Reading an antibody interface with a Rhizobiaceae lysozyme

The target is a lysozyme from Rhizobiaceae: MAINSASEQLIKSFEACKLTCYADAIGVPTIGWGTTKGLKKSDIGKKTITQSEADRLFSRDVAQFEKAVLGLVKVPLTPNQFGALVSFTYNCGSANLAASTLLKKVNAKDFAGAANEFARWNKAGGQVLAGLTRRRAAEATLFATP

The starting binder is an antibody Fv: VH: QVQLQESGPGLVKPSETLSLTCTVSGFSISFQEWHWVRQAPGKGLEWLGVIIGPNLAIYNTPFTSRLTISVDTSKNQFSLKLSSVTAADTAVYYCARYKDSVFDHWGQGTLVTVSS VL: EIVLTQSPDFQSVTPKEKVTITCRASQSVGKDLHWYQQKPDQSPKLLIKHASTLESGIPSRFSGSGSGTDFTLTINSLEAEDAATYYCQQMLGLPLTFGQGTKLEIK

Binder residues are marked HC (heavy chain) or LC (light chain), and unmarked residues belong to the target. Numbering runs sequentially along each chain and follows no antibody scheme. All structures and shifts in binding described here are computed, not measured.

The site is mostly helical, with one stretch running from Ala6 to Phe14 and another from Ala130 to Leu142. Loops contribute Trp33 and Gln127 to Leu129. At the start, the heavy chain reaches both helical stretches, with HC Glu33 forming a salt bridge to Arg134, while the light chain lies against the Val128 loop. Each step alters the incumbent, the best design so far.

If we introduce HC S101D, should we expect the binder to improve?

Prediction: Yes, improvement is expected. In CDR-H3, HC Ser101 only grazes Ala130, whereas aspartate forms a salt bridge with Arg134. HC Tyr98 loses its hydrogen bond to that arginine, but the new charge pairing appears to outweigh the loss. The change is carried forward.

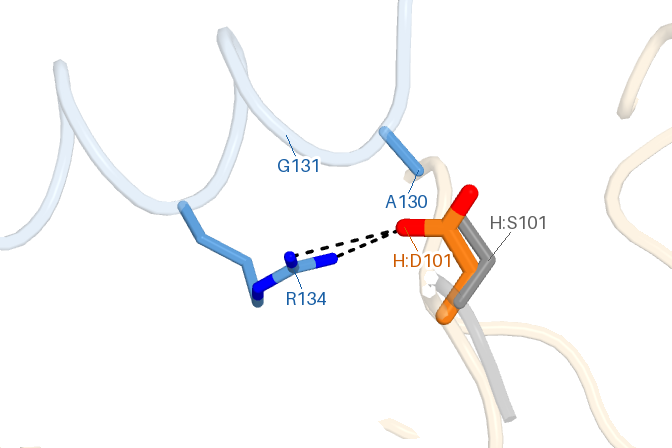
HC S101D beside target Ala130, Gly131 and Arg134, with the old side chain gray, the new one orange and target residues blue. In every panel, a dashed line is a polar contact in that particular model; some don't hold up in repeat predictions, and the text doesn't count them.

Is binding tighter or looser after HC N55R with HC D101L?

Prediction: Much looser. HC Asn55 in CDR-H2 has no consistent contact in the incumbent, while HC Asp101 pairs with Arg134. The variant cannot be placed reliably on the target. Leucine cannot form a salt bridge, which is a plausible cause, but the added arginine may also contribute. The incumbent stays.

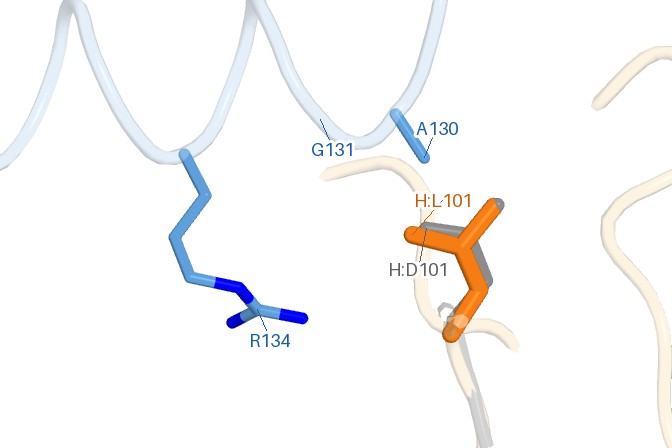
HC D101L beside target Ala130, Gly131 and Arg134.

How does predicted affinity respond to HC F31D?

Prediction: It falls steeply. HC Phe31 in CDR-H1 rests against Gln9, Lys12, Ser13 and Trp33. With aspartate, no dependable bound structure emerges. A short, charged group is probably a poor substitute for a broad ring that shields this surface from water. Phenylalanine stays.

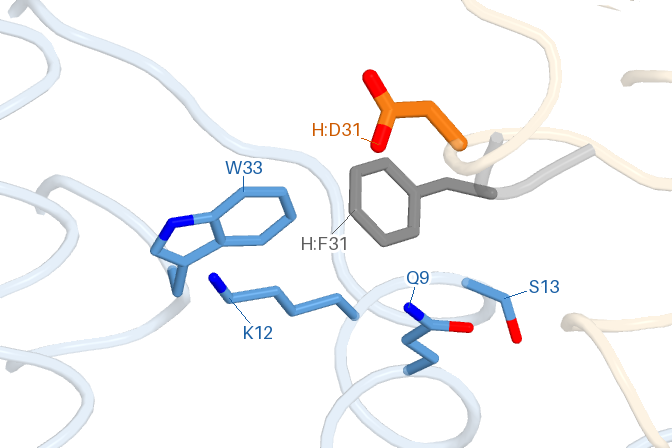
HC F31D with target Gln9, Lys12, Ser13 and Trp33.

Is LC G30N likely to hurt the interaction?

Prediction: No, it probably stays about the same. LC Gly30 in CDR-L1 makes no lasting contact, and asparagine adds a hydrogen bond to the backbone of Val128. An exposed hydrogen bond often just replaces one to water, which may explain the lack of gain. The incumbent is unchanged.

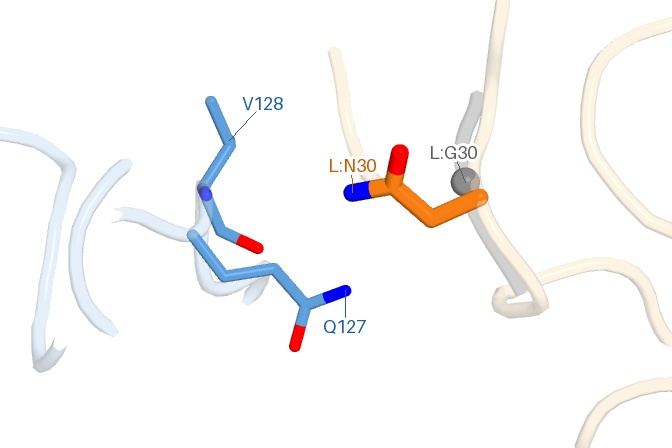
LC G30N near target Gln127 and Val128.

Does a variant with HC I52R and LC L92V gain or lose affinity?

Prediction: It loses a great deal. HC Ile52 in CDR-H2 sits against Phe14. LC Leu92 in CDR-L3 covers Val128, Leu129 and Ala130, and its backbone hydrogen-bonds to Thr133. The variant's position is too uncertain to read new contacts. Putting a charge beside Phe14 and shortening the leucine could each be costly, and this step cannot separate them. Neither is kept.

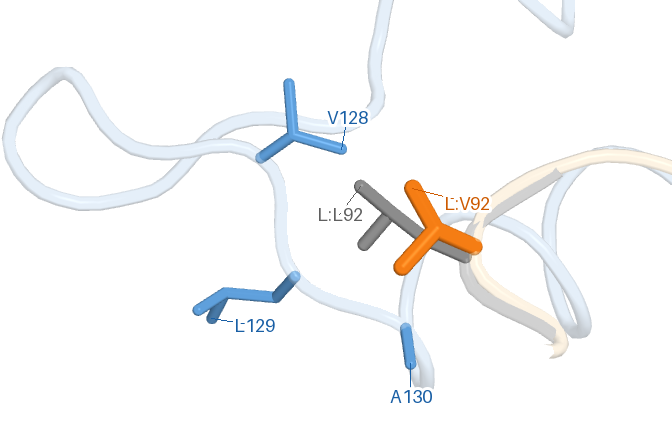
LC L92V, with the variant laid onto the earlier design's pose, beside target Val128, Leu129 and Ala130.

Should we expect an improvement from HC F31S?

Prediction: No, expect a large decline. The ring that meets Gln9, Lys12, Ser13 and Trp33 is gone, and again the complex cannot be modelled with confidence. Serine is neutral, so aspartate's charge is unlikely to be the whole problem here. Losing the ring is what the two changes share, and the incumbent keeps it.

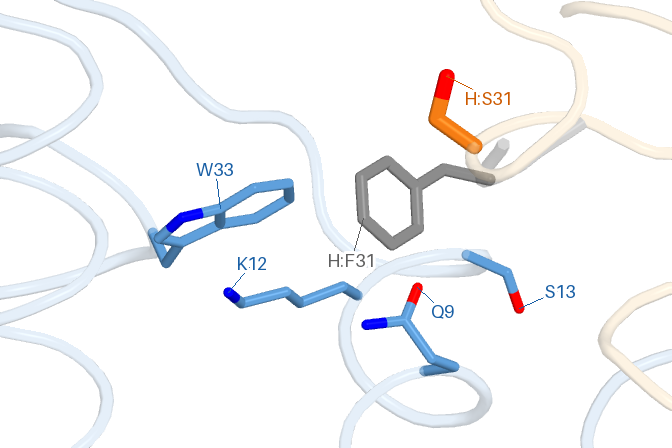
HC F31S with target Gln9, Lys12, Ser13 and Trp33.

Tighter or looser binding after HC Y98M?

Prediction: Tighter. Both side chains lie against Arg134 from CDR-H3. Elsewhere, HC Ile58 gains contact with Ala138 and HC Asp101 with Ala130, while HC Phe31 loses Trp33. The tyrosine no longer hydrogen-bonds to Arg134 in the incumbent, so flexible methionine may supply the same packing while letting its neighbours settle. This variant becomes the incumbent.

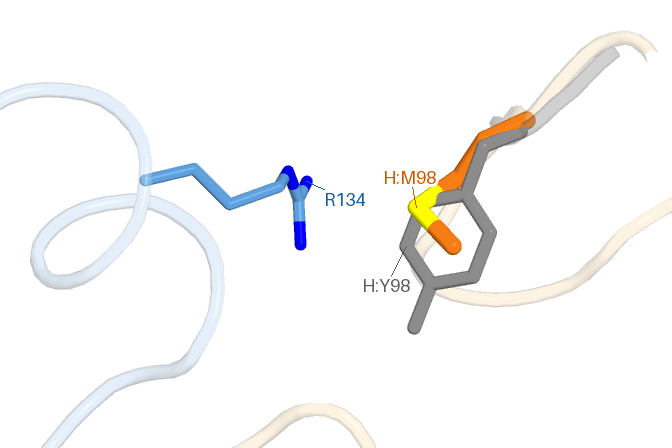
HC Y98M next to target Arg134.

What happens to predicted affinity with HC L56V?

Prediction: It rises. At this CDR-H2 position, valine meets the same largely nonpolar patch as leucine: Leu10, Ala138, Thr141 and Leu142. HC Phe31 regains Trp33, and HC Ile52 now reaches Leu10. The shorter side chain may let the surrounding loops fit more closely. The change is kept.

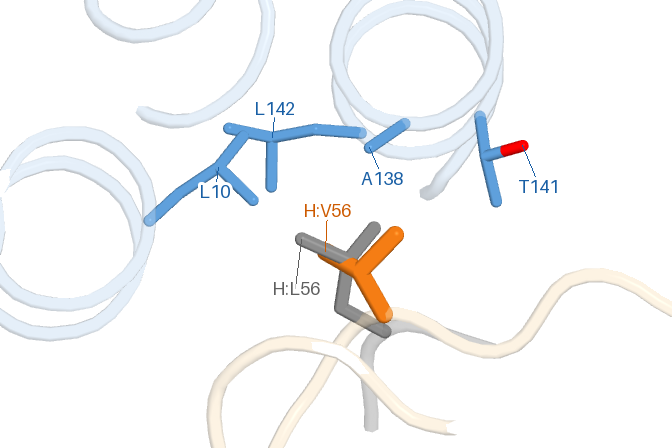
HC L56V among target Leu10, Ala138, Thr141 and Leu142.

Would HC F31G be likely to harm the interaction?

Prediction: Yes, it likely does. HC Phe31 now lies against Gln9, Lys12 and Trp33, whereas glycine only brushes Lys12 and Ser13. This again suggests that the ring's packing matters. The decline is milder than with serine or aspartate, but the incumbent differs too, so the comparison is indirect. Phenylalanine remains.

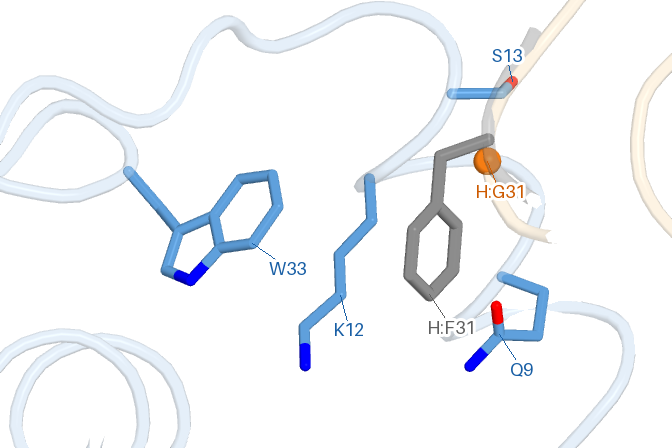
HC F31G with target Gln9, Lys12, Ser13 and Trp33.

Does pairing HC A57L with LC G93A gain or lose affinity against the incumbent?

Prediction: It loses heavily. HC Ala57 in CDR-H2 skims Thr141, and leucine finds no regular partner. In CDR-L3, LC Gly93 lightly touches Thr133, while alanine makes similarly faint contact with Val128 and Ala130. Elsewhere, HC Ile52 loses Leu10, HC Ile58 loses Ala138, and LC Leu92 loses its backbone hydrogen bond to Thr133. Extra bulk at either position may displace these neighbours. Both changes are dropped.

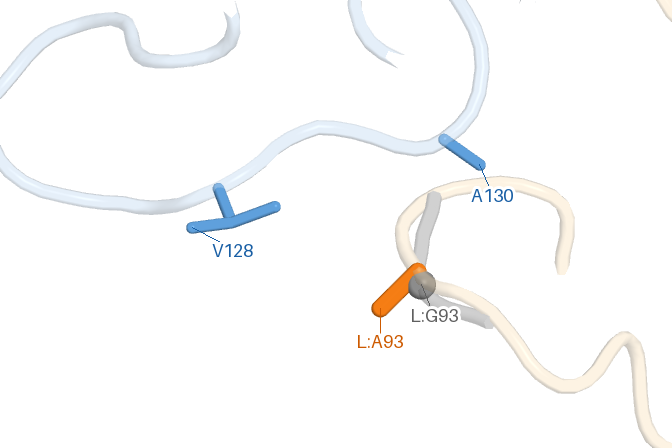
LC G93A, with the old binder laid onto the new pose, near target Val128 and Ala130.

If we introduce LC G30N together with LC M91V, should the binder improve?

Prediction: Yes, improvement is expected. LC Asn30 again bonds to the Val128 backbone, where glycine offers no stable contact. At LC position 91 in CDR-L3, methionine and valine alike only graze Ala130 and Arg134, so the contacts do not explain why the pair helps. LC G30N alone makes little difference on an earlier incumbent, and LC M91V is not tested alone, so the credit stays with the pair. Both are carried forward.

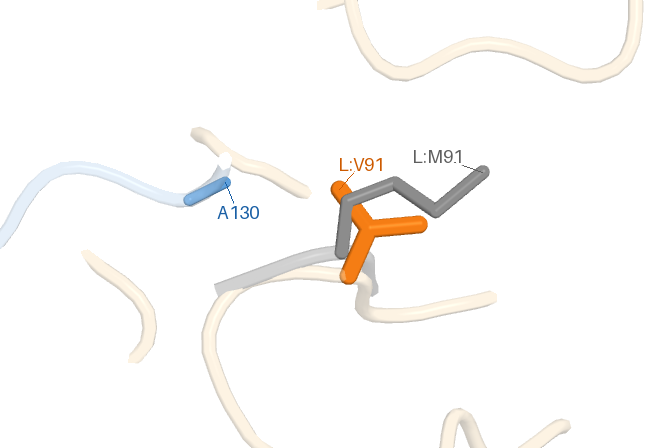
LC M91V near target Ala130.

Is binding tighter or looser with HC M98Q?

Prediction: Looser. Glutamine lies against Arg134 as methionine does, so the contacts alone give no reason. The two are similar in length, but a polar amide may cost more to bury than methionine's thioether. Methionine stays.

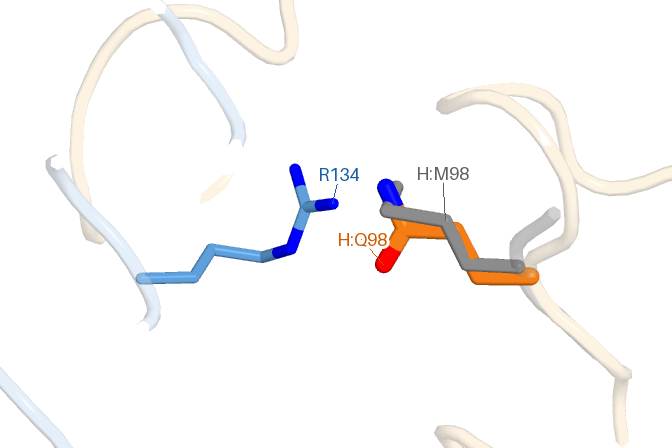
HC M98Q next to target Arg134.

How does predicted affinity shift with HC M98E plus LC L92R?

Prediction: It falls sharply. Glutamate replaces methionine's packing with a salt bridge to Arg134. LC Arg92 touches Val128 and bonds to its backbone, but gives up leucine's contacts with Leu129 and Ala130 and the backbone hydrogen bond to Thr133. LC Asn30 also loses its bond to Val128, and LC Leu94 parts from Thr133. Either change could be responsible, and the new polar bonds apparently fail to cover the losses. The incumbent stands.

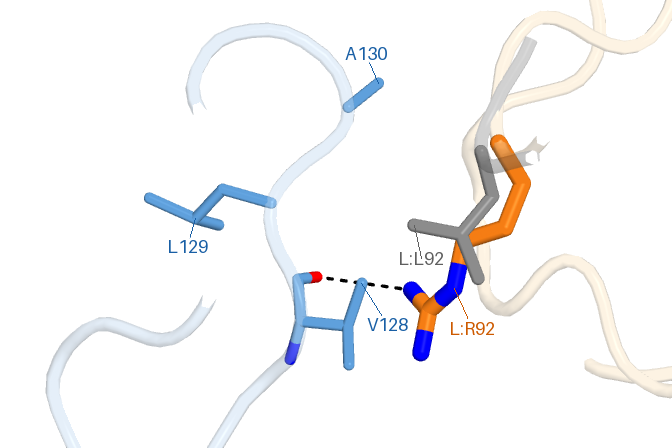
LC L92R beside target Val128, Leu129 and Ala130.

Is LC N30L likely to weaken the interaction?

Prediction: Yes, it likely does. Leucine leans on Val128, but its side chain cannot reproduce asparagine's hydrogen bond to the backbone there. LC Leu92 also loses Leu129. Since glycine and asparagine fare alike in an earlier step, this disturbance may matter as much as the missing bond. Asparagine stays.

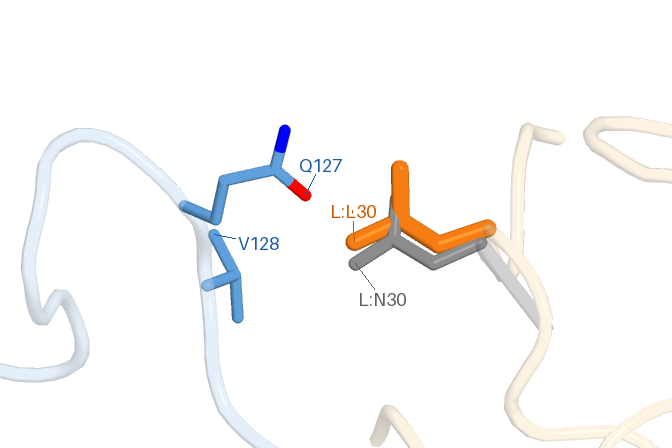
LC N30L near target Gln127 and Val128.

The best design overall carries HC L56V, HC Y98M, HC S101D, LC G30N and LC M91V. It is predicted to bind far better than the start, with a confidently modelled interface.

Its sequence is: VH: QVQLQESGPGLVKPSETLSLTCTVSGFSISFQEWHWVRQAPGKGLEWLGVIIGPNVAIYNTPFTSRLTISVDTSKNQFSLKLSSVTAADTAVYYCARMKDDVFDHWGQGTLVTVSS VL: EIVLTQSPDFQSVTPKEKVTITCRASQSVNKDLHWYQQKPDQSPKLLIKHASTLESGIPSRFSGSGSGTDFTLTINSLEAEDAATYYCQQVLGLPLTFGQGTKLEIK

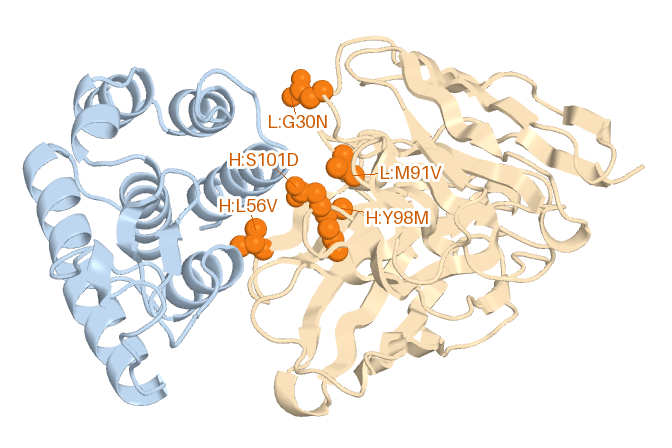
The whole final complex, with the target pale blue, the binder pale orange and side chains that differ from the start as orange spheres.

The predictions favor a binder that surrounds Arg134 with both charge and packing: HC Glu33 and HC Asp101 for salt bridges, and methionine in preference to tyrosine or glutamine at HC position 98. They favor a broad ring, HC Phe31, against Gln9, Lys12 and Trp33, and compact HC Val56 on the patch around Leu10 and Ala138, flanked by nonpolar HC Ile52 and HC Ile58. Along the Val128 loop, the preferred design keeps LC Leu92 and pairs LC Asn30 with LC Val91.

They disfavor small or polar replacements for HC Phe31, and leucine at LC position 30. Paired changes also suggest caution about removing the charge of HC Asp101, putting arginine in place of HC Ile52 or LC Leu92, and enlarging HC Ala57 or LC Gly93. On this surface, a new hydrogen bond or salt bridge looks most promising when the surrounding packing survives.